Mutating an antibody Fv against a carboxymuconolactone decarboxylase-like protein

The target, a carboxymuconolactone decarboxylase-like domain-containing protein, or possibly one domain of it: MTTARLPKKELTGIYGKLVKVIGNKMVGAVPEPAEVMWHSPRVVKSLNTFGGKVRKWNDCDESLKTFAHMAVASLVGCSWCLDLNYFLAHTEGLDERKASQVPRWRESDVFTPLERDVLGYAEAMTQTPPTVTDEMVETLTAQLGAAAVVELTAAIGFANATTRGNNALGIESQGFSAACEFALSEPSRPEAANETLASNA

The starting antibody Fv, heavy and light chains: VH: EVKLVESGGGLVKPGGSLKLSCAASGFTFSEYFMSWVRQSPEKRLEWVAEVNLFGDETYYPDTVTGRFTISRDNAKNILYLEMSSLRSEDTAMYYCTRRDVDFERAGPIFYWGQGTLVTVSA VL: DILLTQSPASLSASVGETVTITCRASENIYDDLAWYQQKQGKSPQLLVYNADNLAEGVPSRFSGSGSDTQFSLKINTLQPEDFGTYYCQHSHTDPYTFGGGTKLEIK

Predicted structure:
């Protein structure tokens, strides 16, 4: 049963058929965000095109970008995004113990100092307003170099766009990561972000 | 160097049957959608069949549905078109074609064979 | 079925001129349109995909534009090797129909 806020639409044409084939090959299912957004195929195509370029960028280590993406997904509350990215971590051979603990990374002891700096950066970029500091960028640049920081920053920005879009449209997990060795940790009890903001306003 | 080489065309009487073949090389055949496009003597182009990369879903326009069958042999890298109940309006050059599977390039036909001529005449 | 109407059906132009060929779709096909060139005695070859993307190896004097229902192929600074027939095709939903073609003759 879907919780999506728009009805799924059948993927049509050569492009739509290709999305079905690639989705089934990669994750064993047709991606629900594509079906929900197919009311505007040009949006789906633009997101897939840019997402394809993002996946091919190679100035920043893939594990750092995957963990950052998962941190964004956890904070925003996009269960589809979190599920997918953990599954992709599994298929790409990334450390599943680390990936499974991203939602509770502050309480976890499996992450390196660099990984913690990346996860904190992803969170800072995701706050409203953002809380990124000069020191955060300087620290990451010293460790990764400017090119990797630009790439990481852009990847986190894209993760914000997609996770917030999926969340707003009510898209939830399709169960991709059920095959992973570890269950995803539950996020630290985030105060319901809207409740906290409403009480402070 | 993608190569698509059609064969099996020829002269056939109305109501007859033909089986076209397309030998594919220079790429991993099983990773691509394949199709047939025909060109009439009046130079009109018509898409007439498509098969997905697994061979388990096929698609046809109404003009040939029930008469044409596309299939593929991924072990031998061969695309087929079986044509039955042929009519004079099926007279055309038949092209084997490949689409790319890249999301940026999905949709168009990037590669065409040289064609095989089918003539349906009493 | 989606009808693609090409115009003109034929045209003559001199080397060095700029020509424009149009393709109109009977319903919204977004950017799901490709242009092909067919020289006499040869198979068609892809020029433009996704309405405005130039295929690899195609000279920059070719360009595609348009979206939704109105599309154009423009050839700047026409060369002798550009004569032939040009076809549009959509990939929006099957059947994947072609336009009727535009025959370009060089004066």
């Amino acid at each position: 049963m879907t919780t999506a806020r728009l009805p799924k639409k059948e993927l049509t044409g050569i492009y739509g058929k290709l999305v079905k084939v690639i989705g089934n090959k990669m994750v064993g299912a047709v991606p629900e965000p594509a079906e929900v957004m197919w009311h505007s195929p040009r949006v789906v195509k633009s997101l897939n095109t840019f997402g394809g370029k993002v996946r091919k960028w190679n100035d920043c280590d893939e594990s750092l970008k995957t963990f950052a993406h998962m941190a964004v997904a956890s904070l925003v509350g996009c269960s589809w995004c979190l599920d997918l990215n953990y599954f992709l971590a599994h298929t790409e051979g990334l450390d599943e113990r680390k990936a499974s603990q991203v939602p509770r990374w502050r309480e976890s002891d499996v992450f390196t100092p660099l990984e913690r700096d990346v996860l904190g950066y992803a969170e800072a970029m995701t706050q409203t307003p953002p809380t990124v500091t000069d020191e955060m960028v300087e620290t990451l640049t010293a460790q990764l170099g400017a090119a990797a920081v630009v790439e990481l920053t852009a990847a986190i920005g894209f993760a914000n766009a997609t996770t917030r879009g999926n969340n707003a449209l009510g898209i939830e997990s399709q169960g991709f990561s059920a095959a992973c060795e570890f269950a995803l940790s539950e996020p630290s009890r985030p105060e319901a972000a809207n409740e906290t903001l409403a009480s402070n306003a | 160097e993608v190569k698509l080489v059609e064969s099996g065309g020829g002269l056939v009487k109305p109501g007859g049957s033909l089986k076209l073949s397309c030998a594919a090389s220079g790429f991993t055949f099983s990773e691509y959608f394949m199709s047939w496009v025909r060109q009439s003597p009046e130079k009109r182009l018509e898409w007439v069949a498509e098969v997905n990369l697994f061979g388990d879903e096929t698609y046809y326009p109404d003009t040939v549905t029930g008469r044409f069958t596309i299939s593929r042999d991924n072990a031998k890298n061969i695309l087929y078109l079986e044509m039955s109940s042929l009519r004079s309006e099926d007279t055309a050059m038949y092209y084997c074609t490949r689409r790319d599977v890249d999301f940026e390039r999905a949709g168009p036909i990037f590669y065409w064979g040289q064609g095989t001529l089918v003539t349906v005449s009493a | 079925d989606i009808l693609l109407t090409q115009s003109p059906a034929s045209l003559s132009a001199s080397v060095g001129e700029t020509v424009t060929i149009t393709c109109r779709a009977s319903e919204n096909i977004y950017d799901d349109l490709a242009w092909y060139q067919q020289k006499q005695g040869k198979s068609p070859q892809l020029l433009v995909y996704n309405a405005d993307n130039l295929a690899e190896g195609v000279p920059s004097r070719f360009s595609g534009s348009g979206s939704d229902t109105q599309f154009s192929l423009k050839i700047n600074t026409l060369q002798p090797e550009d004569f032939g027939t040009y076809y549009c095709q959509h990939s929006h939903t099957d059947p994947y129909t072609f336009g009727g073609g535009t025959k370009l003759e060089i004066k």

The site is largely helical. Target I14, Y15, L18, V19, V21 and I22 form a hydrophobic patch, with K17 alongside and the loop residues T12 and G13 just before it. A second stretch runs from target P41 through the positively charged R42 and K45 to T49 and K53. At the start, the heavy chain covers most of the hydrophobic patch, while the light chain meets the loop, P41 and several of the positive charges.

Residues are numbered sequentially along each chain, not by an antibody scheme, and those called heavy or light belong to the binder. Each candidate is made from, and compared with, the best design so far, called the template. All structures and binding changes here come from computation, and none is confirmed by measurement.

1. Problem: Rank light D94→F against the template: which is predicted to bind more strongly? Solution: The template, by a wide margin. Light D94, in CDR-L3, forms a salt bridge with target K17. With phenylalanine there, the candidate yields no reliable pose, so its contacts cannot be read. The mutation both removes a charge and adds a bulky ring, which may fit poorly here, and this result cannot separate those effects. The template stands.

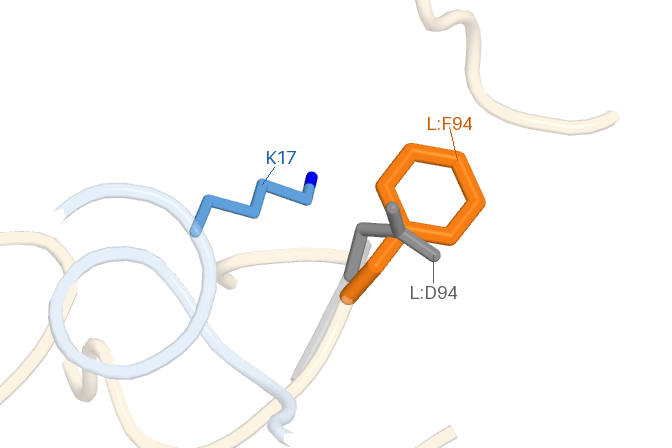
Light D94→F near target K17, with the candidate laid onto the template's pose; in the close-ups the old side chain is gray, the new one orange and target residues blue. Dashes in these pictures mark polar contacts in a single prediction; the discussion ignores those that don't recur across predictions.

2. Problem: How does light D31→E alter the modelled interaction with the target? Solution: It enhances it. In CDR-L1, the aspartate pairs with target K45, whereas the glutamate, one carbon longer, pairs with R42. Light D32 already serves K45, so the longer reach may spread the loop's negative charge more usefully. The heavy chain adjusts too: its E50 gains contact with target I14, while its F103 leaves L18 and its A106 leaves Y15. This candidate becomes the template.

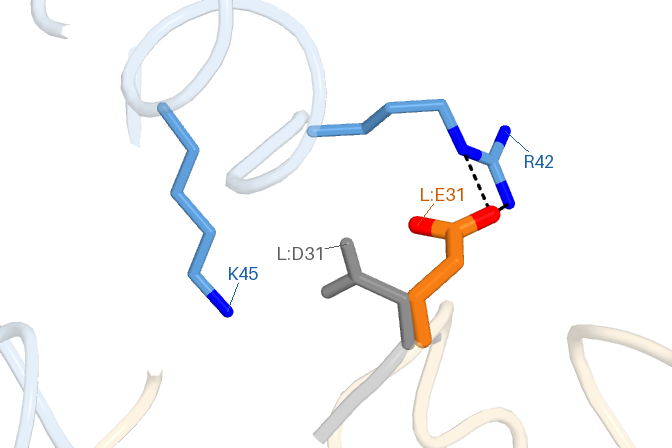
Light D31→E, with target R42 and K45.

3. Problem: True or false: heavy F103→L is predicted to bind less tightly than the template. Solution: False; it is predicted to bind more tightly. In the template, this CDR-H3 phenylalanine lies against target I22 and N48, and its backbone hydrogen-bonds to T49. Leucine instead settles among Y15, L18, V19 and I22, suggesting that a smaller, branched side chain suits this hydrophobic patch better than a flat ring. Heavy F33 gains contact with target V21 and heavy A106 recovers Y15, although heavy E50 and V101 lose I14. The leucine is carried forward.

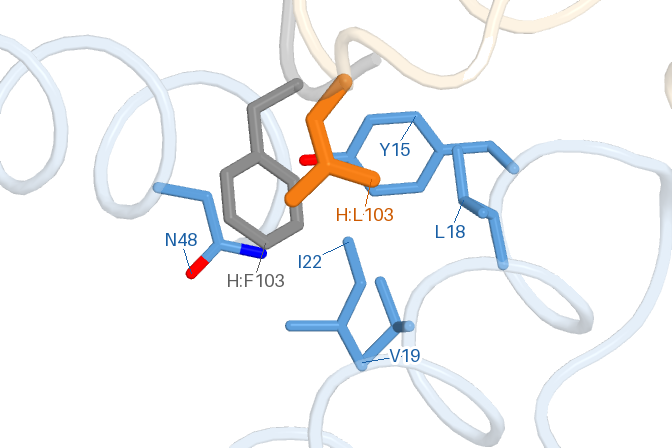
Heavy F103→L, with target Y15, L18, V19, I22 and N48.

4. Problem: Is light Y30→R expected to lose affinity for the target? Solution: Yes, the predicted loss is large. The CDR-L1 tyrosine rests against target P41 and R42. The arginine candidate gives no trustworthy pose, so any explanation is an inference, but a positive side chain is probably unwelcome so near target R42 and K45. The template keeps its tyrosine.

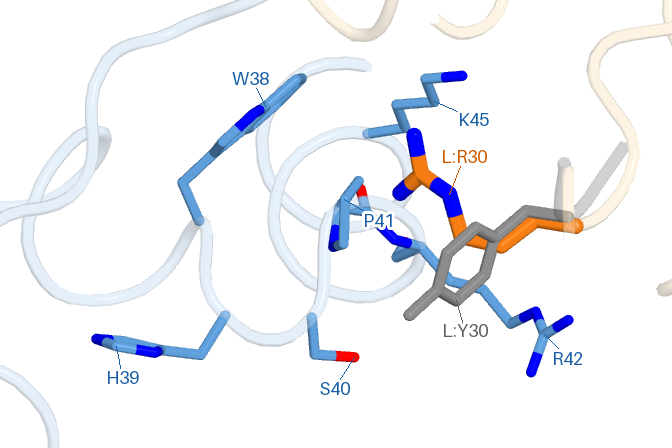
Light Y30→R, with the candidate laid onto the template's pose, near target H39, P41, R42 and K45.

5. Problem: Is heavy E104→D a stronger predicted binder than the template? Solution: No, the two are about equivalent. The CDR-H3 glutamate touches target T49 and forms a salt bridge with K53. The shorter aspartate gives up K53 but stays against T49 and hydrogen-bonds to it. Elsewhere, heavy E50 gains a salt bridge with target K17 and heavy F33 loses L18. Either the changes offset one another or the link to K53 matters little. The mutation is not kept.

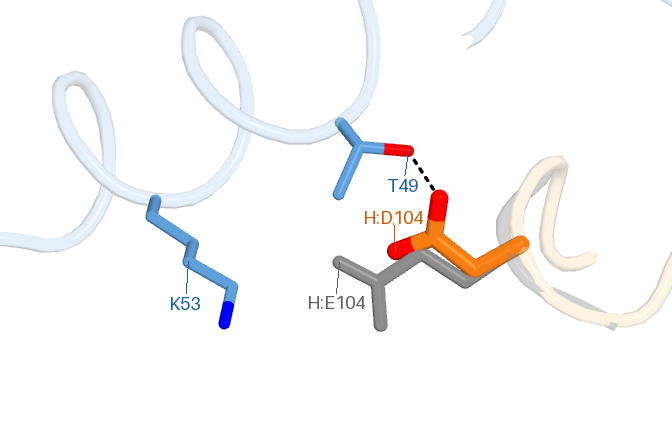
Heavy E104→D, with target T49 and K53.

6. Problem: What is the computed verdict on heavy L103→D? Solution: Strongly detrimental. The leucine's packing against target Y15, L18, V19 and I22 disappears, and the aspartate lies against T49 instead, making a backbone hydrogen bond. A carboxylate is costly to bury among nonpolar side chains, which probably explains why it leaves the patch. Heavy F33 also loses target V21, heavy A106 loses Y15 and light S91 loses its packing on I14. New contacts from heavy E50 to I14, and from heavy V101 to I14 and Y15, do not make up the difference. Leucine stays.

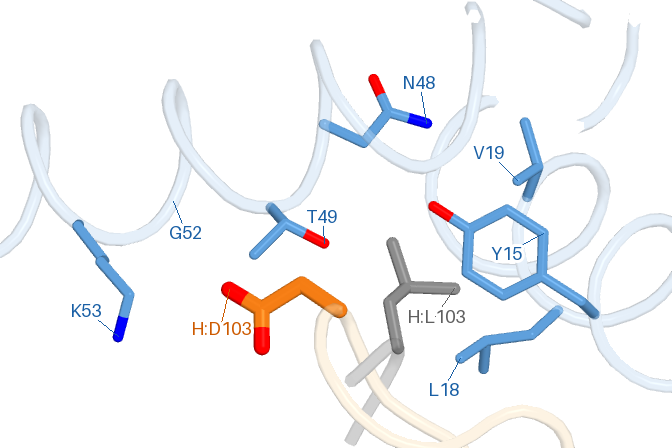
Heavy L103→D, with target residues including Y15, L18, V19 and T49.

7. Problem: Rank the combination of heavy L53→P, R99→Y and P108→A against the template: which has the stronger modelled binding? Solution: The candidate appears stronger. Proline at heavy 53, in CDR-H2, touches target V21 as leucine does. In CDR-H3, tyrosine takes over the arginine's contact with target I14, and heavy 108 has no lasting target contact before or after. Heavy E50 gains a salt bridge with target K17, heavy E104 a hydrogen bond to T49, and light H92 a backbone hydrogen bond to T12. Light S91 loses its packing and backbone bond with I14. An uncharged ring may suit I14 better, and moving prolines may reshape the loops, but no mutation can be credited individually. All three enter the template.

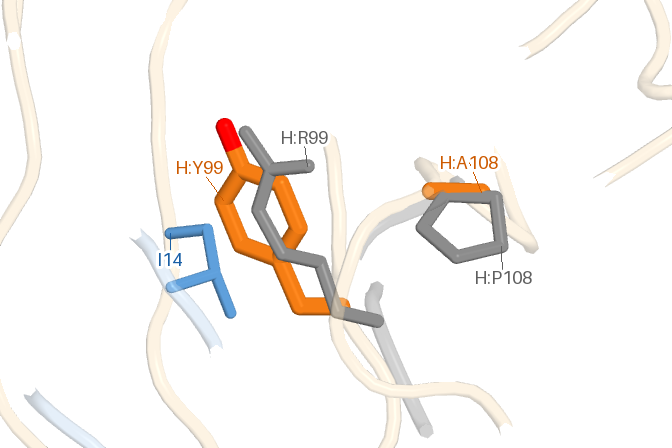
Heavy R99→Y and P108→A, with target I14.

8. Problem: What does light H92→Y do to the predicted interaction? Solution: It leaves it essentially unaltered. The CDR-L3 histidine holds target T12 and G13 through hydrogen bonds involving backbone atoms. Tyrosine keeps the bond to T12 and loses the one to G13. Such bonds can depend more on loop position than on the side chain, which may explain the tolerance. Histidine is retained.

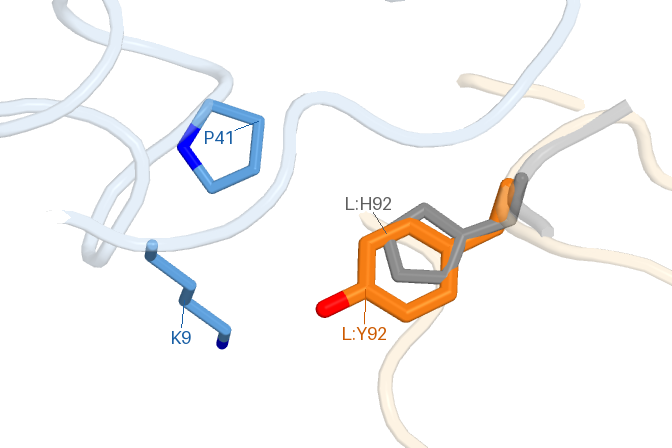
Light H92→Y, with target K9 and P41.

9. Problem: True or false: light Y30→E is expected to bind less tightly than the template. Solution: False; predicted binding is roughly equal. Like the tyrosine, glutamate lies against target P41 and R42, and it adds a hydrogen bond to the R42 backbone and a salt bridge with K45. Light H92, however, loses its bond to target G13. The added charge suits this surface but may bring little where light E31, D32 and D68 already supply acids. The template is unchanged.

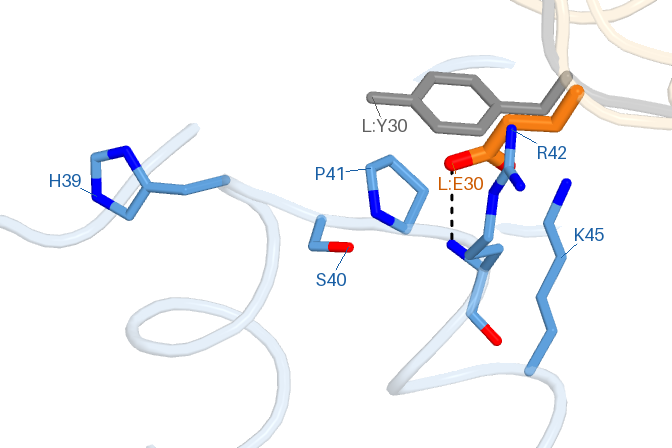
Light Y30→E, with target H39, S40, P41, R42 and K45.

10. Problem: Does heavy D56→N lose affinity in the prediction? Solution: No, computed affinity is about preserved. This CDR-H2 position makes no persistent contact with the target as either aspartate or asparagine. Removing a charge while keeping nearly the same shape therefore seems to matter little here. The mutation is not carried forward.

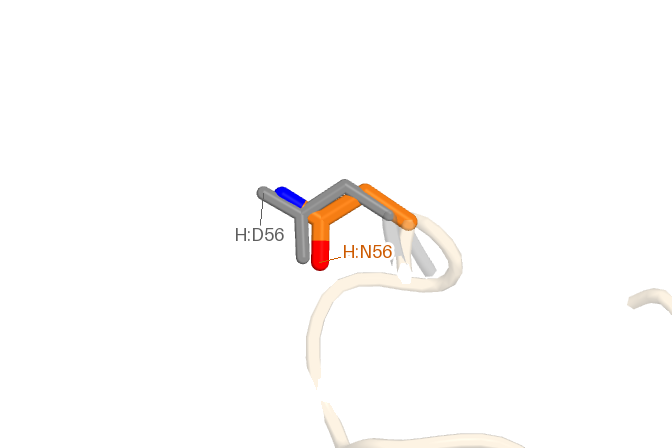
Heavy D56→N, with no target residue near enough to be drawn.

11. Problem: Is light Y30→R, made on the current template, a stronger predicted binder? Solution: No, it is weaker. This time there is a pose to examine: the tyrosine's packing against target P41 and R42 is gone, and the arginine puts its positive charge close to that of R42. Repulsion would fit both arginine candidates, as well as the tolerance of glutamate at this position. Tyrosine remains.

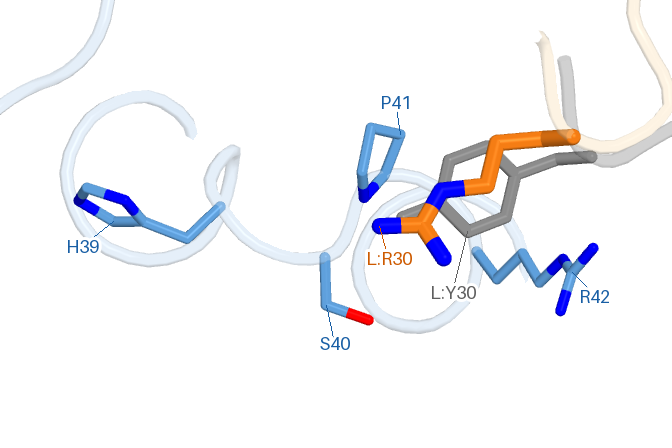
Light Y30→R, with target H39, S40, P41 and R42.

12. Problem: What is the computed verdict on light T93→E? Solution: Neutral. Threonine at this CDR-L3 position only grazes target T12 and G13, and glutamate does the same. The new charge finds no partner, and it probably stays exposed to water, where it costs little. The template stands.

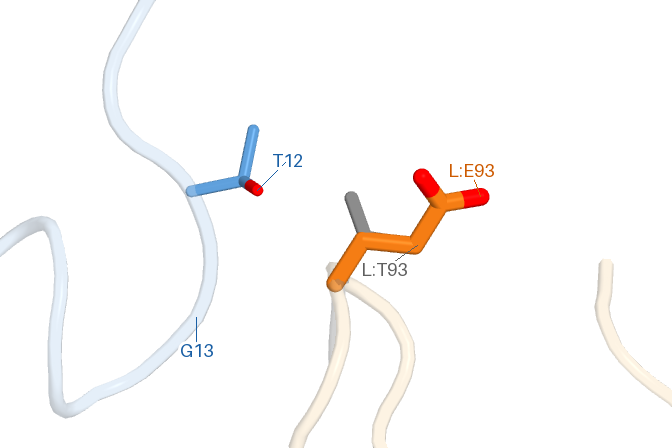
Light T93→E, with target T12 and G13.

13. Problem: Rank the combination of heavy F33→Y, Y99→F and V101→L against the template: which is predicted to bind more strongly? Solution: The template. Heavy 33, in CDR-H1, gains a hydroxyl and still lies against target K17, L18 and V21. In CDR-H3, heavy 99 loses a hydroxyl and still meets I14, while heavy 101 only brushes L18 and I22 as either valine or leucine. The visible loss is elsewhere, between heavy F54 and target V21. That hints at disturbed packing, but the contacts do not reveal which mutation is responsible. None is kept.

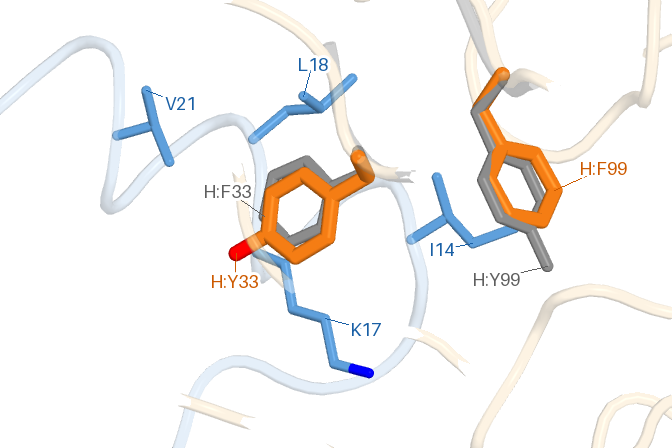
Heavy F33→Y and Y99→F, with target I14, K17, L18 and V21.

14. Problem: How do light Y30→E, A55→K and H92→Y together alter the modelled interaction? Solution: They leave it about the same. The glutamate again keeps contact with target P41 and R42, bonds to the R42 backbone and pairs with K45. Light 55, in CDR-L2, has no stable target contact as alanine or lysine. The tyrosine at light 92 now rests against target P41, giving up the histidine's bonds to T12 and G13. The result agrees with the neutral outcomes of light Y30→E and H92→Y alone, and the template is retained.

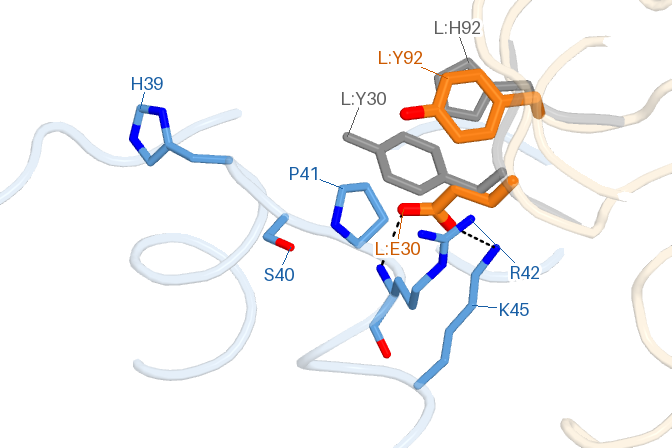
Light Y30→E and H92→Y, with target H39, S40, P41, R42 and K45.

15. Problem: True or false: heavy Y59→F with light T93→V and D94→V is predicted to bind less tightly than the template. Solution: False; modelled binding is roughly equal. Heavy 59, in CDR-H2, stays against target K17 without its hydroxyl. Valine at light 93 makes firmer contact with target T12, and heavy F33 gains I14. Valine at light 94 loses the salt bridge and only skims K17. That bridge is thus dispensable in this setting, perhaps because the template also pairs heavy E50 with K17 or because the new packing compensates. Bulk may therefore have contributed to the outcome of light D94→F, though the templates differ. These mutations are not adopted.

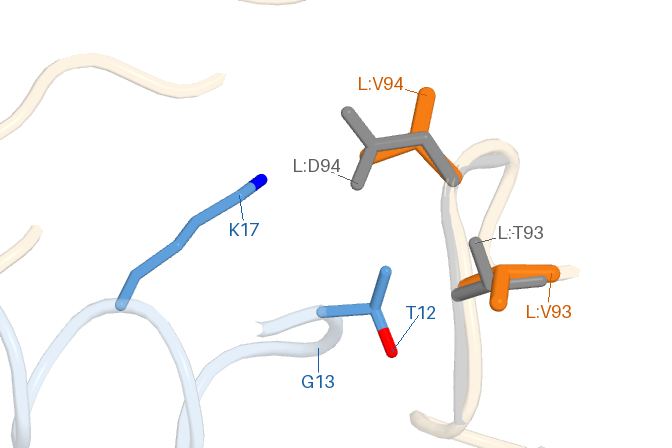
Light T93→V and D94→V, with target T12, G13 and K17.

The best design overall is candidate 7, which carries light D31→E and heavy F103→L, L53→P, R99→Y and P108→A. It is predicted to bind far better than the starting Fv, and its interface is modelled with confidence.

Its sequence: VH: EVKLVESGGGLVKPGGSLKLSCAASGFTFSEYFMSWVRQSPEKRLEWVAEVNPFGDETYYPDTVTGRFTISRDNAKNILYLEMSSLRSEDTAMYYCTRYDVDLERAGAIFYWGQGTLVTVSA VL: DILLTQSPASLSASVGETVTITCRASENIYEDLAWYQQKQGKSPQLLVYNADNLAEGVPSRFSGSGSDTQFSLKINTLQPEDFGTYYCQHSHTDPYTFGGGTKLEIK

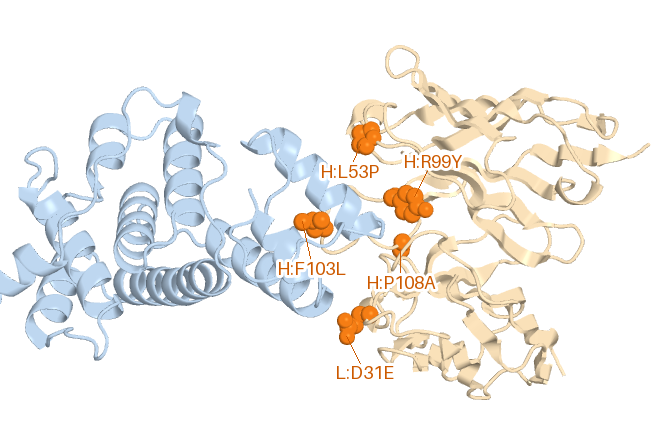
The whole final complex, with the target pale blue, the binder pale orange and the side chains that differ from the start as orange spheres.

Against this target, the predictions favor nonpolar cover for the helical patch and acids facing the positive charges. Heavy 103 does best as leucine, nestled among target Y15, L18, V19 and I22. Around it, heavy F33, P53 and F54 cover V21, heavy Y99 meets I14 and heavy A106 meets Y15, although the separate worth of each is untested. Light E31 and the framework residue light D68 pair with target R42, with glutamate preferred to aspartate at 31, and light D32 pairs with K45. Target K17 is held by heavy E50 and light D94 and Y96, with the rings of heavy F33 and Y59 alongside.

The predictions leave some freedom: tyrosine or glutamate at light 30, histidine or tyrosine at light 92, either acid at heavy 104, and the substitutions tried at light 93 and heavy 56. They disfavor aspartate at heavy 103, arginine at light 30, phenylalanine at light 94, and the combination of heavy F33→Y, Y99→F and V101→L.